The surface this nanobody covers is a helical face of the flagellar protein FliT from Acidihalobacter. Much of it is one long polar stretch of glutamine, asparagine and charged side chains, with a small hydrophobic patch alongside.

The target sequence: MQTRASRVDLLATLIRNARALLAEAARVSDWESLLAREEKLRHELSAVLADPIQSEEVAAVRIALQELLALNQQTVAIIENRMNEASSALQHVSLVQRAAQAYGHTANCSP

The starting nanobody: EVQLVESGGGVVQPGGSLRLSCVASRITVSRTVMAWYRQTPGNQRDWLATILIGGETVYADSVKGRFTVSRDNAKNTVYLQMNSLRPEDTALYYCRDRPRNYWGQGTLVTVSS

Predicted structure:
């Protein structure tokens, strides 16, 4: 019987990548690059979750998704912070609205 | 419903210091992303500082080195320590629970000679 990387192992890799992205987001102000990398991570997660979740992996997948959600919320908050800072300096940023719509945040991301 | 109550604002001379407090109810400040903003009349709210779930802090360039955000988990309170205050720091200061988009009512800081 051949063994290969499990869905849980792939999720662990995504968690490591999400942690690295959060650490980078805390250090840099290039929010456009961070936003693109955040979207790539979300796409990779969708691919990992494409097949139905099996009963024996449900608990491990739930724990991994909770961690990924917590990391994502913090990264998105930093991206929004940097967009707000830039908008205050420039006064004509339509990107704030596009980023807000991409994340599904209605009240946080306007004006 | 979440309630956030800011306090500690007042009148201070340039170069002075103030510590603002944000007491939270119905949420746990160590389990969410909390942030400080300020607003002057006719302008949008400007982001100042964020404290992350793990305790890491991030600052706007305009206040880096002068302002420090922290929290006291036992009191469920987030602080903003403001040093080397300038007249342009005069504003209404708000705390925010970022994921739920709850805002306090604000506390006024006036820096004047």
């Amino acid at each position: 019987m051949q063994t290969r990387a499990s869905r849980v192992d792939l999720l662990a890799t995504l968690i490591r990548n999400a942690r690295a992205l959060l650490a980078e987001a805390a250090r840099v102000s290039d929010w456009e690059s961070l936003l693109a990398r955040e979207e790539k991570l979300r796409h990779e997660l969708s691919a990992v979750l494409a097949d139905p979740i099996q009963s024996e992996e449900v608990a491990a997948v739930r724990i991994a998704l909770q961690e990924l959600l917590a990391l994502n919320q913090q990264t998105v908050a930093i991206i929004e912070n940097r967009m707000n800072e830039a908008s205050s300096a420039l006064q004509h940023v339509s990107l704030v609205q596009r980023a807000a719509q991409a994340y599904g945040h209605t009240a946080n991301c306007s004006p | 419903e979440v309630q956030l109550v800011e306090s500690g604002g007042g009148v201070v001379q340039p170069g002075g210091s103030l510590r603002l407090s944000c007491v939270a109810s119905r949420i746990t400040v160590s389990r969410t992303v909390m942030a400080w903003y300020r607003q002057t009349p006719g302008n949008q709210r400007d982001w100042l500082a964020t404290i992350l779930i793990g305790g890491e802090t991030v600052y706007a360039d305009s206040v880096k080195g002068r302002f420090t955000v922290s929290r006291d988990n036992a009191k469920n309170t987030v602080y903003l320590q403001m040093n080397s205050l300038r007249p342009e720091d005069t504003a209404l200061y708000y705390c925010r629970d970022r994921p739920r988009n709850y805002w306090g009512q604000g506390t006024l800081v006036t820096v004047s000679s």

Every structure and binding outcome here comes from prediction, with nothing measured. Numbering runs sequentially along each chain and follows no antibody scheme.

At the start, the nanobody's framework Trp47 lies across FliT Asn81, Arg82, Asn84 and Glu85. CDR2 covers FliT Ala26, Gln74 and Ile78, while CDR3 reaches FliT Glu80. Each design changes the best nanobody so far, which I'll call the parent sequence.

The first design is Arg98Gln, in CDR3, where the arginine rests on FliT Ala77 and forms a salt bridge with Glu80. The predicted interaction is weakened. The nanobody docks differently, with Gln98 touching FliT Ala47 and hydrogen bonding to Asp51, so in this sequence the arginine may help hold the original orientation.

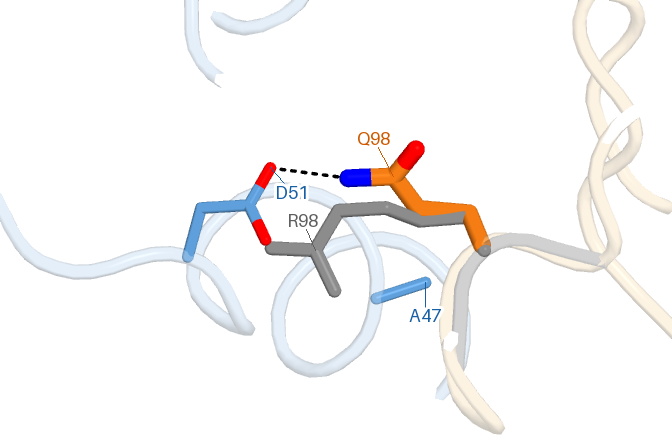
Arg98Gln near FliT Ala47 and Asp51, with the old binder laid onto the new pose, the old side chain gray, the new one orange and target residues blue. Here and below, any dashes link polar atoms that lie close in one sampled model; the text counts only contacts that most of the models share.

Val58Leu lengthens a CDR2 side chain that sits against FliT Ala26 and Ile78. Per the model, binding moves upward. Leucine keeps the same partners, and its extra carbon probably fills this hydrophobic patch more snugly. This design becomes the parent sequence.

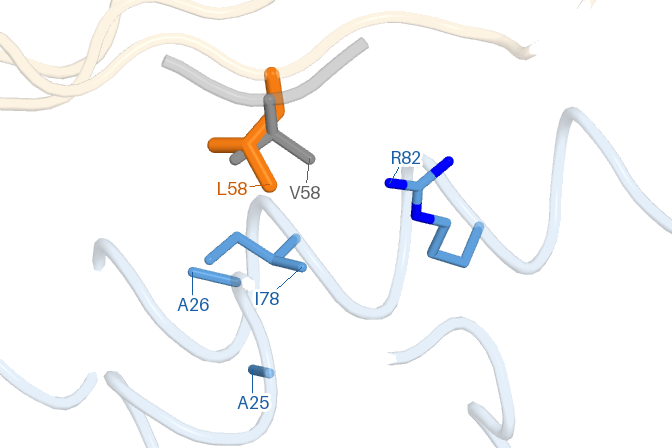
Val58Leu beside FliT Ala25, Ala26, Ile78 and Arg82.

Leu52Ile/Leu58Val/Arg98Asn alters the CDR2 leucine lying on FliT Gln74 and Ile78, restores valine at 58 and removes the arginine paired with FliT Glu80. The predicted advantage goes to the parent sequence by a wide margin. No reliable docking emerges, and the effects of the changes can't be separated.

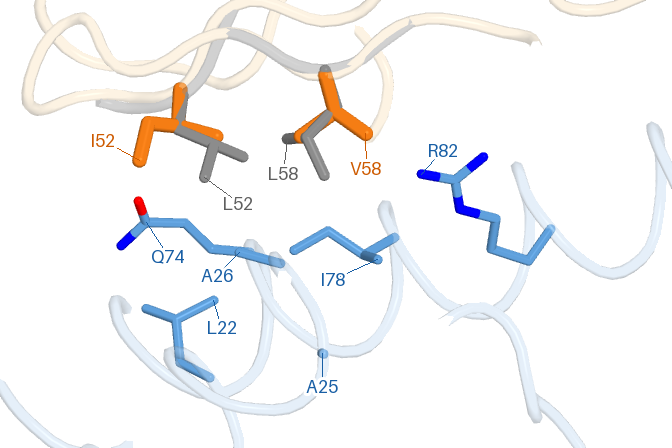
Leu58Val and Leu52Ile overlaid on the parent pose, near FliT Ala26, Gln74 and Ile78.

Arg98Gln now comes alongside Leu58, again replacing the arginine that contacts FliT Ala77 and Glu80. Computed affinity is far lower than the parent's. The model finds no convincing placement, which suggests that this background also leans on the arginine.

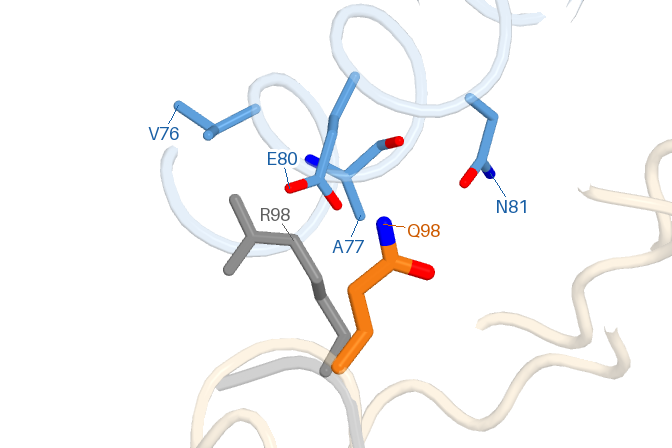
Arg98Gln overlaid on the parent pose, near FliT Ala77, Glu80 and Asn81.

Pro99Leu replaces the CDR3 proline that touches FliT Gln73. In this variant, the modelled interaction is greatly weakened, and the binding mode is uncertain. Proline restricts the backbone, so the loop as it stands may need that stiffness to present Arg98.

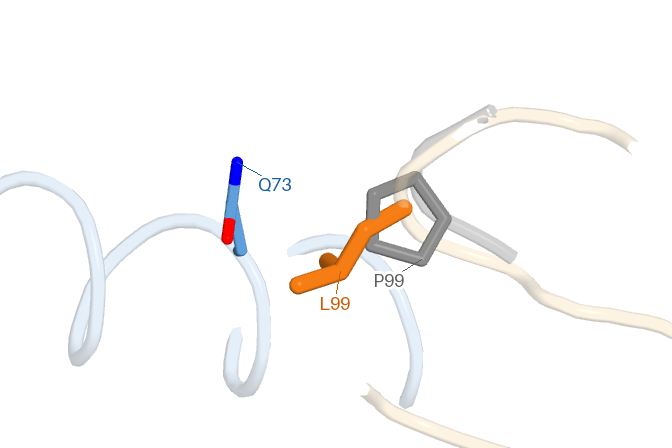
Pro99Leu overlaid on the parent pose, next to FliT Gln73.

Leu52Arg/Gly54Leu/Tyr59Arg falls entirely in CDR2. Leu52 lies on FliT Gln74 and Ile78, Gly54 grazes that glutamine, and Tyr59 has a backbone hydrogen bond with FliT Arg82. Predicted binding drops steeply, with no dependable complex. Added positive charge near a hydrophobic patch and a target arginine is one plausible cause.

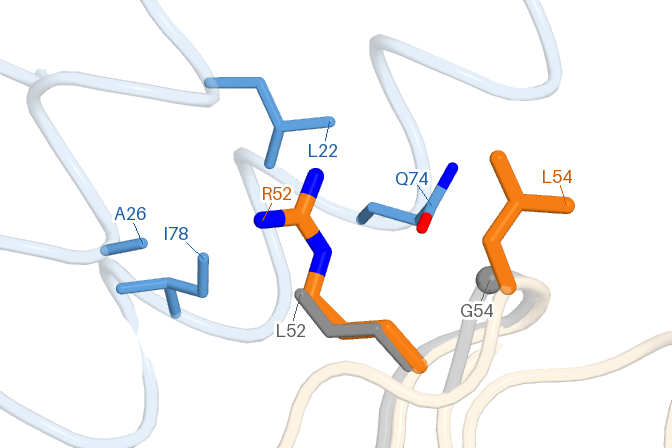
Leu52Arg and Gly54Leu overlaid on the parent pose, near FliT Leu22, Gln74 and Ile78.

Leu52Ser puts a small polar residue in place of the leucine covering FliT Gln74 and Ile78. The prediction strongly favors the parent sequence. This single change leaves the docking unresolved, probably because serine cannot supply leucine's nonpolar contact.

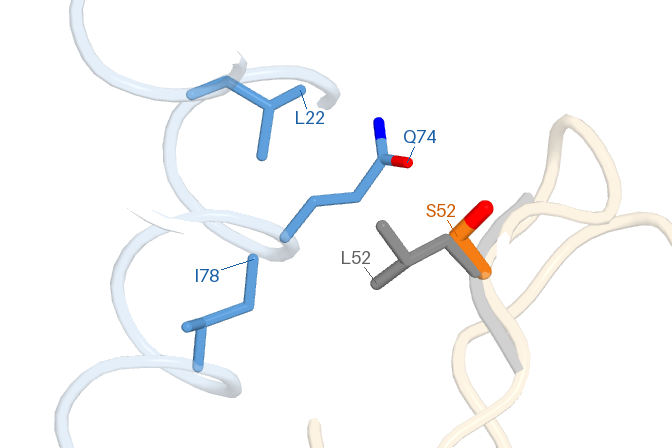
Leu52Ser overlaid on the parent pose, near FliT Leu22, Gln74 and Ile78.

Leu52Phe/Gly54Leu/Arg98Ser enlarges the leucine and glycine beside FliT Gln74 and removes the arginine at FliT Glu80. Expected affinity is much lower, and no trustworthy structure results. Crowding in CDR2, the missing charge or both could be responsible.

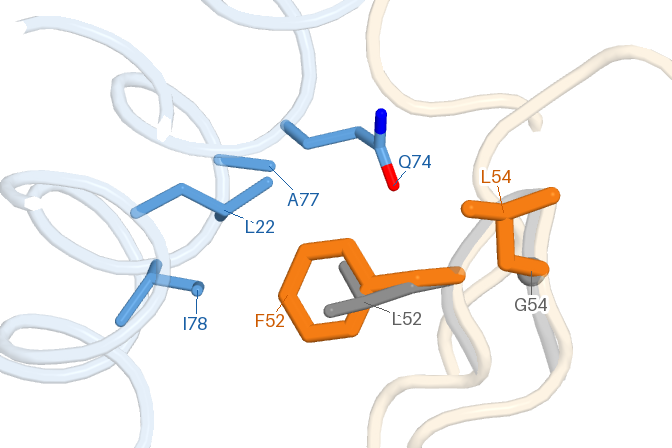
Leu52Phe and Gly54Leu overlaid on the parent pose, near FliT Gln74, Ala77 and Ile78.

Thr50Gln/Leu58Phe/Arg98Gly replaces the CDR2 threonine that hydrogen bonds to FliT Asn81, the leucine on FliT Ala26 and Ile78, and the same arginine. The computed interaction is severely weakened, with no settled orientation. The larger side chains may not fit, and glycine may loosen CDR3.

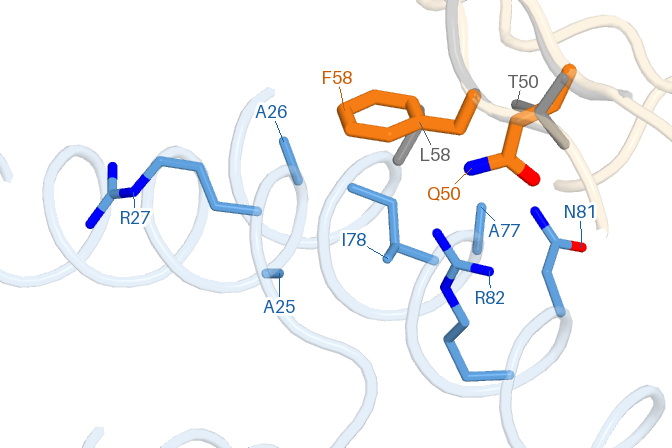
Leu58Phe and Thr50Gln overlaid on the parent pose, near FliT Ala26, Ile78 and Asn81.

Val33Leu/Leu58Val/Arg98Asp enlarges the CDR1 valine touching FliT Gln74 and Ala77, shortens the leucine on the hydrophobic patch and reverses the charge facing FliT Glu80. Per the model, binding moves sharply downward. Leu33 keeps only FliT Gln74, Val58 stays on the patch, and Asp98 hydrogen bonds to FliT Asn81. Elsewhere, Leu52 trades FliT Gln74 for Leu22, Trp47 stops packing against FliT Asn84, and Arg96 loses its salt bridge to FliT Glu80. Repulsion between the new aspartate and that glutamate may contribute.

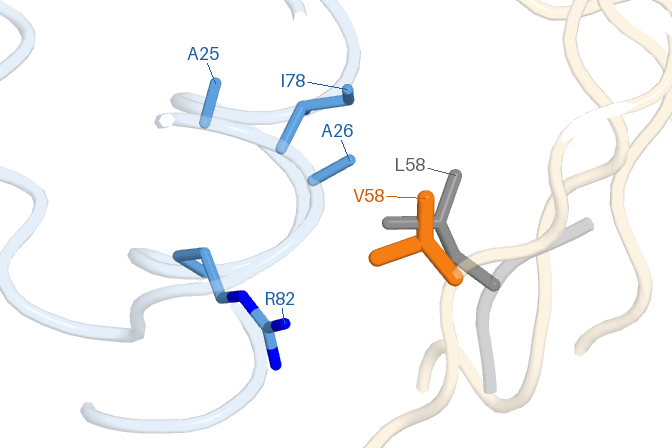
Leu58Val beside FliT Ala25, Ala26, Ile78 and Arg82.

Leu58Val/Arg98Gln/Pro99Leu changes the leucine on FliT Ala26 and Ile78, the arginine on FliT Ala77 and Glu80, and the proline on FliT Gln73. The predicted advantage goes to the variant by a wide margin, and it becomes the parent sequence. Gln98 nestles against FliT Ala77 and hydrogen bonds to its backbone, as well as to Glu80 and Asn81. Leu99 touches FliT Gln73, and Val58 retains only FliT Ala26.

Glutamine's amide can both donate and accept hydrogen bonds, which suits this polar helix. Yet each CDR3 change lowers predicted binding when made alone. This sequence differs from the first Arg98Gln design only by Pro99Leu, so the leucine helps in that setting, perhaps by letting the loop bring glutamine into position.

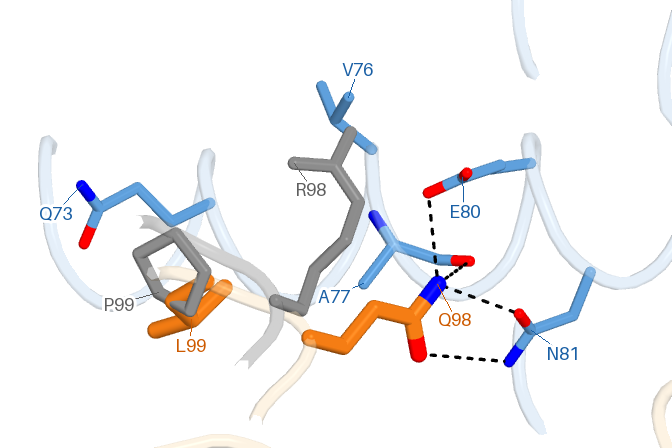
Arg98Gln and Pro99Leu beside FliT Gln73, Ala77, Glu80 and Asn81.

Val33Met/Ile53Thr/Gln98Met replaces that glutamine along with the valine and CDR2 isoleucine resting on FliT Gln74, where Ile53 also makes a backbone hydrogen bond. Modelled affinity is far lower, and the complex is poorly defined. Methionine cannot reproduce the amide's hydrogen bonds, though the other changes may matter too.

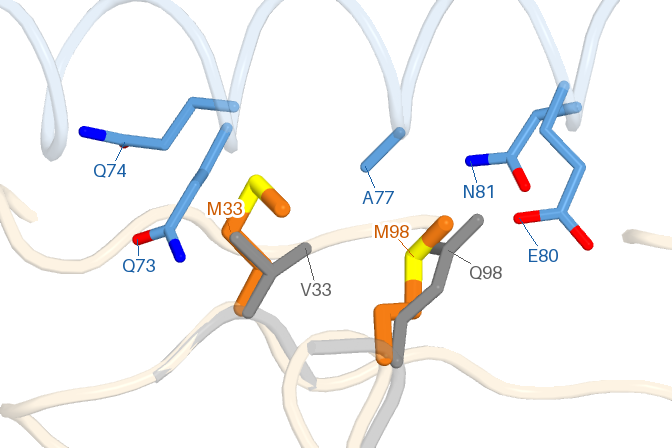
Gln98Met and Val33Met overlaid on the parent pose, near FliT Gln74, Ala77, Glu80 and Asn81.

Val33His/Arg96Asn/Leu99Tyr changes the residues contacting FliT Gln74, Glu80 and Gln73, respectively. The predicted interaction is greatly weakened. The nanobody adopts another pose, with His33 against FliT Leu22 and Ala23 and hydrogen bonded to the former's backbone. Tyr99 also meets FliT Ala23, while Asn96 has no consistent partner. Losing the Arg96 salt bridge may help release CDR3 from its site.

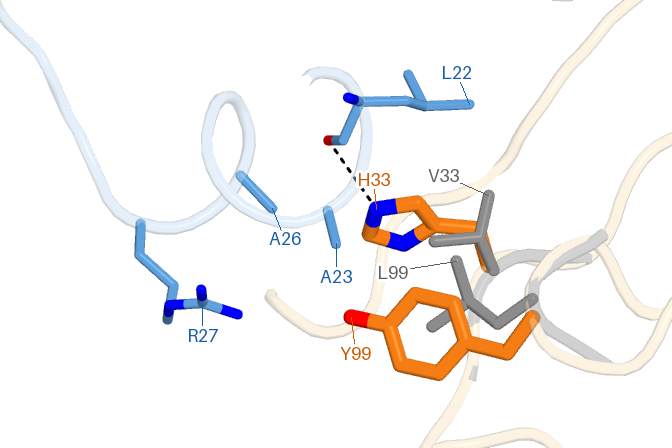
Val33His and Leu99Tyr near FliT Leu22 and Ala23, with the old binder laid onto the new pose.

Leu99Trp puts a large aromatic residue where leucine meets FliT Gln73. Per the model, binding moves downward. Tryptophan touches FliT Ala70 and Gln73 and hydrogen bonds to the latter, so the contacts alone don't explain the loss.

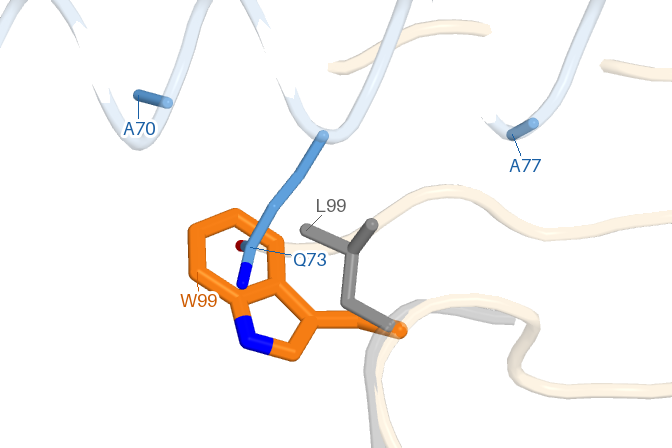
Leu99Trp beside FliT Ala70, Gln73 and Ala77.

Val58Trp enlarges the side chain resting on FliT Ala26. The computed comparison heavily favors the parent sequence. Tryptophan still reaches that alanine, but the nanobody shifts. Framework Tyr37 loses its hydrogen bond to FliT Asn81, Gln44 loses its bond to the FliT Asn84 backbone, and Trp47 leaves FliT Arg82. The ring seems too bulky to fit without displacing the framework.

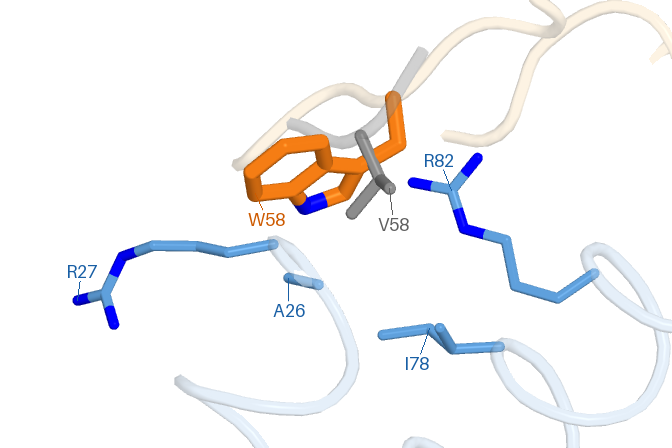
Val58Trp beside FliT Ala26, Arg27, Ile78 and Arg82.

Leu99Tyr exchanges the leucine on FliT Gln73 for a phenol ring. Expected affinity is much lower, with no clear docking. An aliphatic residue may suit this loop better, though size alone can't be the reason, since the larger tryptophan costs less.

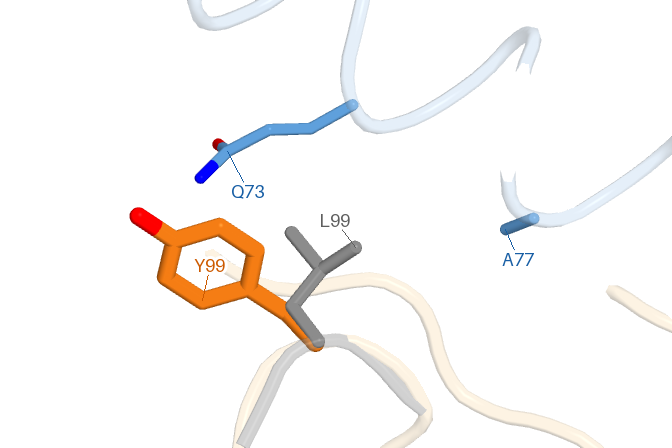
Leu99Tyr overlaid on the parent pose, near FliT Gln73 and Ala77.

Leu52Trp replaces the leucine that, in this parent, lies against FliT Ile78. The modelled interaction is severely weakened, and the nanobody has no reliable placement. Taken with the serine result, this suggests that the position needs moderate size as well as hydrophobicity.

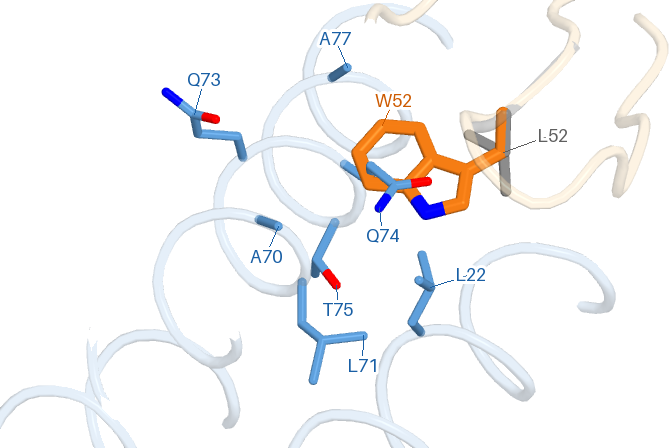
Leu52Trp overlaid on the parent pose, near FliT Leu22, Leu71, Gln74 and Ala77.

Tyr59Pro/Arg96Ile/Leu99Phe affects the backbone hydrogen bond to FliT Arg82, the salt bridge to FliT Glu80 and the contact with FliT Gln73. Predicted binding falls sharply, leaving no credible complex. Proline could distort the strand, isoleucine cannot pair with glutamate, and position 99 is again aromatic, so any of these may contribute.

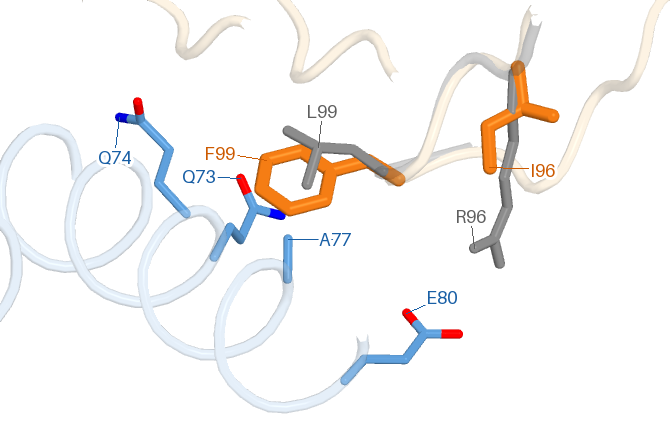
Leu99Phe and Arg96Ile overlaid on the parent pose, near FliT Gln73, Ala77 and Glu80.

Ile53Thr/Val58Ile/Gln98His changes the isoleucine on FliT Gln74, the valine on FliT Ala26 and the glutamine bonded to FliT Ala77, Glu80 and Asn81. The parent sequence has a large predicted advantage. The variant's docking is uncertain. Histidine's rigid ring may not match glutamine's bonding geometry, but that change isn't tested alone.

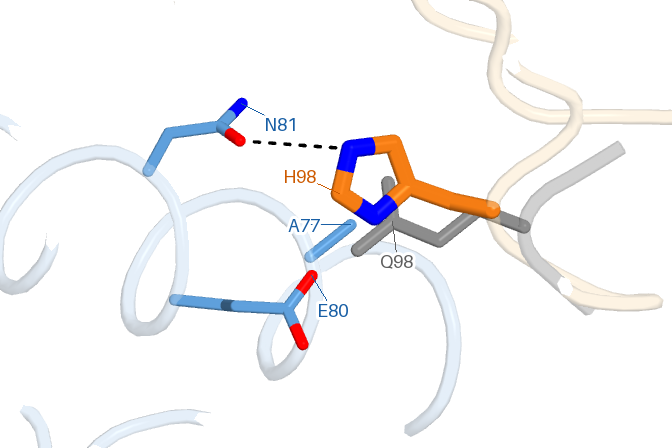
Gln98His near FliT Ala77, Glu80 and Asn81.

The best design overall comes from Leu58Val/Arg98Gln/Pro99Leu. Because position 58 is back to valine, it differs from the start only by Arg98Gln/Pro99Leu. Its predicted binding is far better than the starting nanobody's, and its interface is modelled with confidence.

Its sequence: EVQLVESGGGVVQPGGSLRLSCVASRITVSRTVMAWYRQTPGNQRDWLATILIGGETVYADSVKGRFTVSRDNAKNTVYLQMNSLRPEDTALYYCRDQLRNYWGQGTLVTVSS

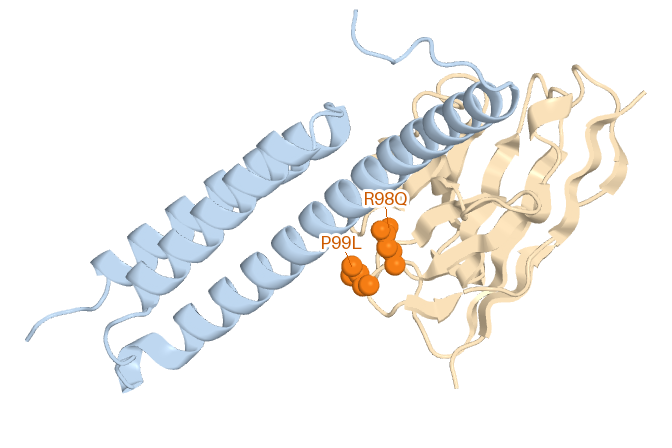
The whole final complex, with FliT pale blue, the nanobody pale orange and the Arg98Gln and Pro99Leu side chains as orange spheres.

For a binder to this face of FliT, the predictions favor hydrogen bonding along the polar helix and modestly sized hydrophobic residues beside it. In CDR3, that means glutamine at 98 facing FliT Ala77, Glu80 and Asn81, introduced together with leucine at 99 against FliT Gln73, while Arg96 keeps a salt bridge to the glutamate. In CDR2, they favor leucine at 52 over FliT Ile78 and an aliphatic residue at 58 over FliT Ala26. Leucine at 58 does better with the original CDR3 but is untested with the new one.

The best design also keeps Val33 and Ile53 on FliT Gln74, Tyr37 and Thr50 bonded to FliT Asn81, Tyr59 at FliT Arg82, and framework residues 44 to 47 along the helix, although no single change tests their importance. The predictions argue against serine or tryptophan at 52, tryptophan at 58 and aromatic rings at 99. They also argue against judging positions 98 and 99 separately, since changes disfavored one at a time are favored here in combination.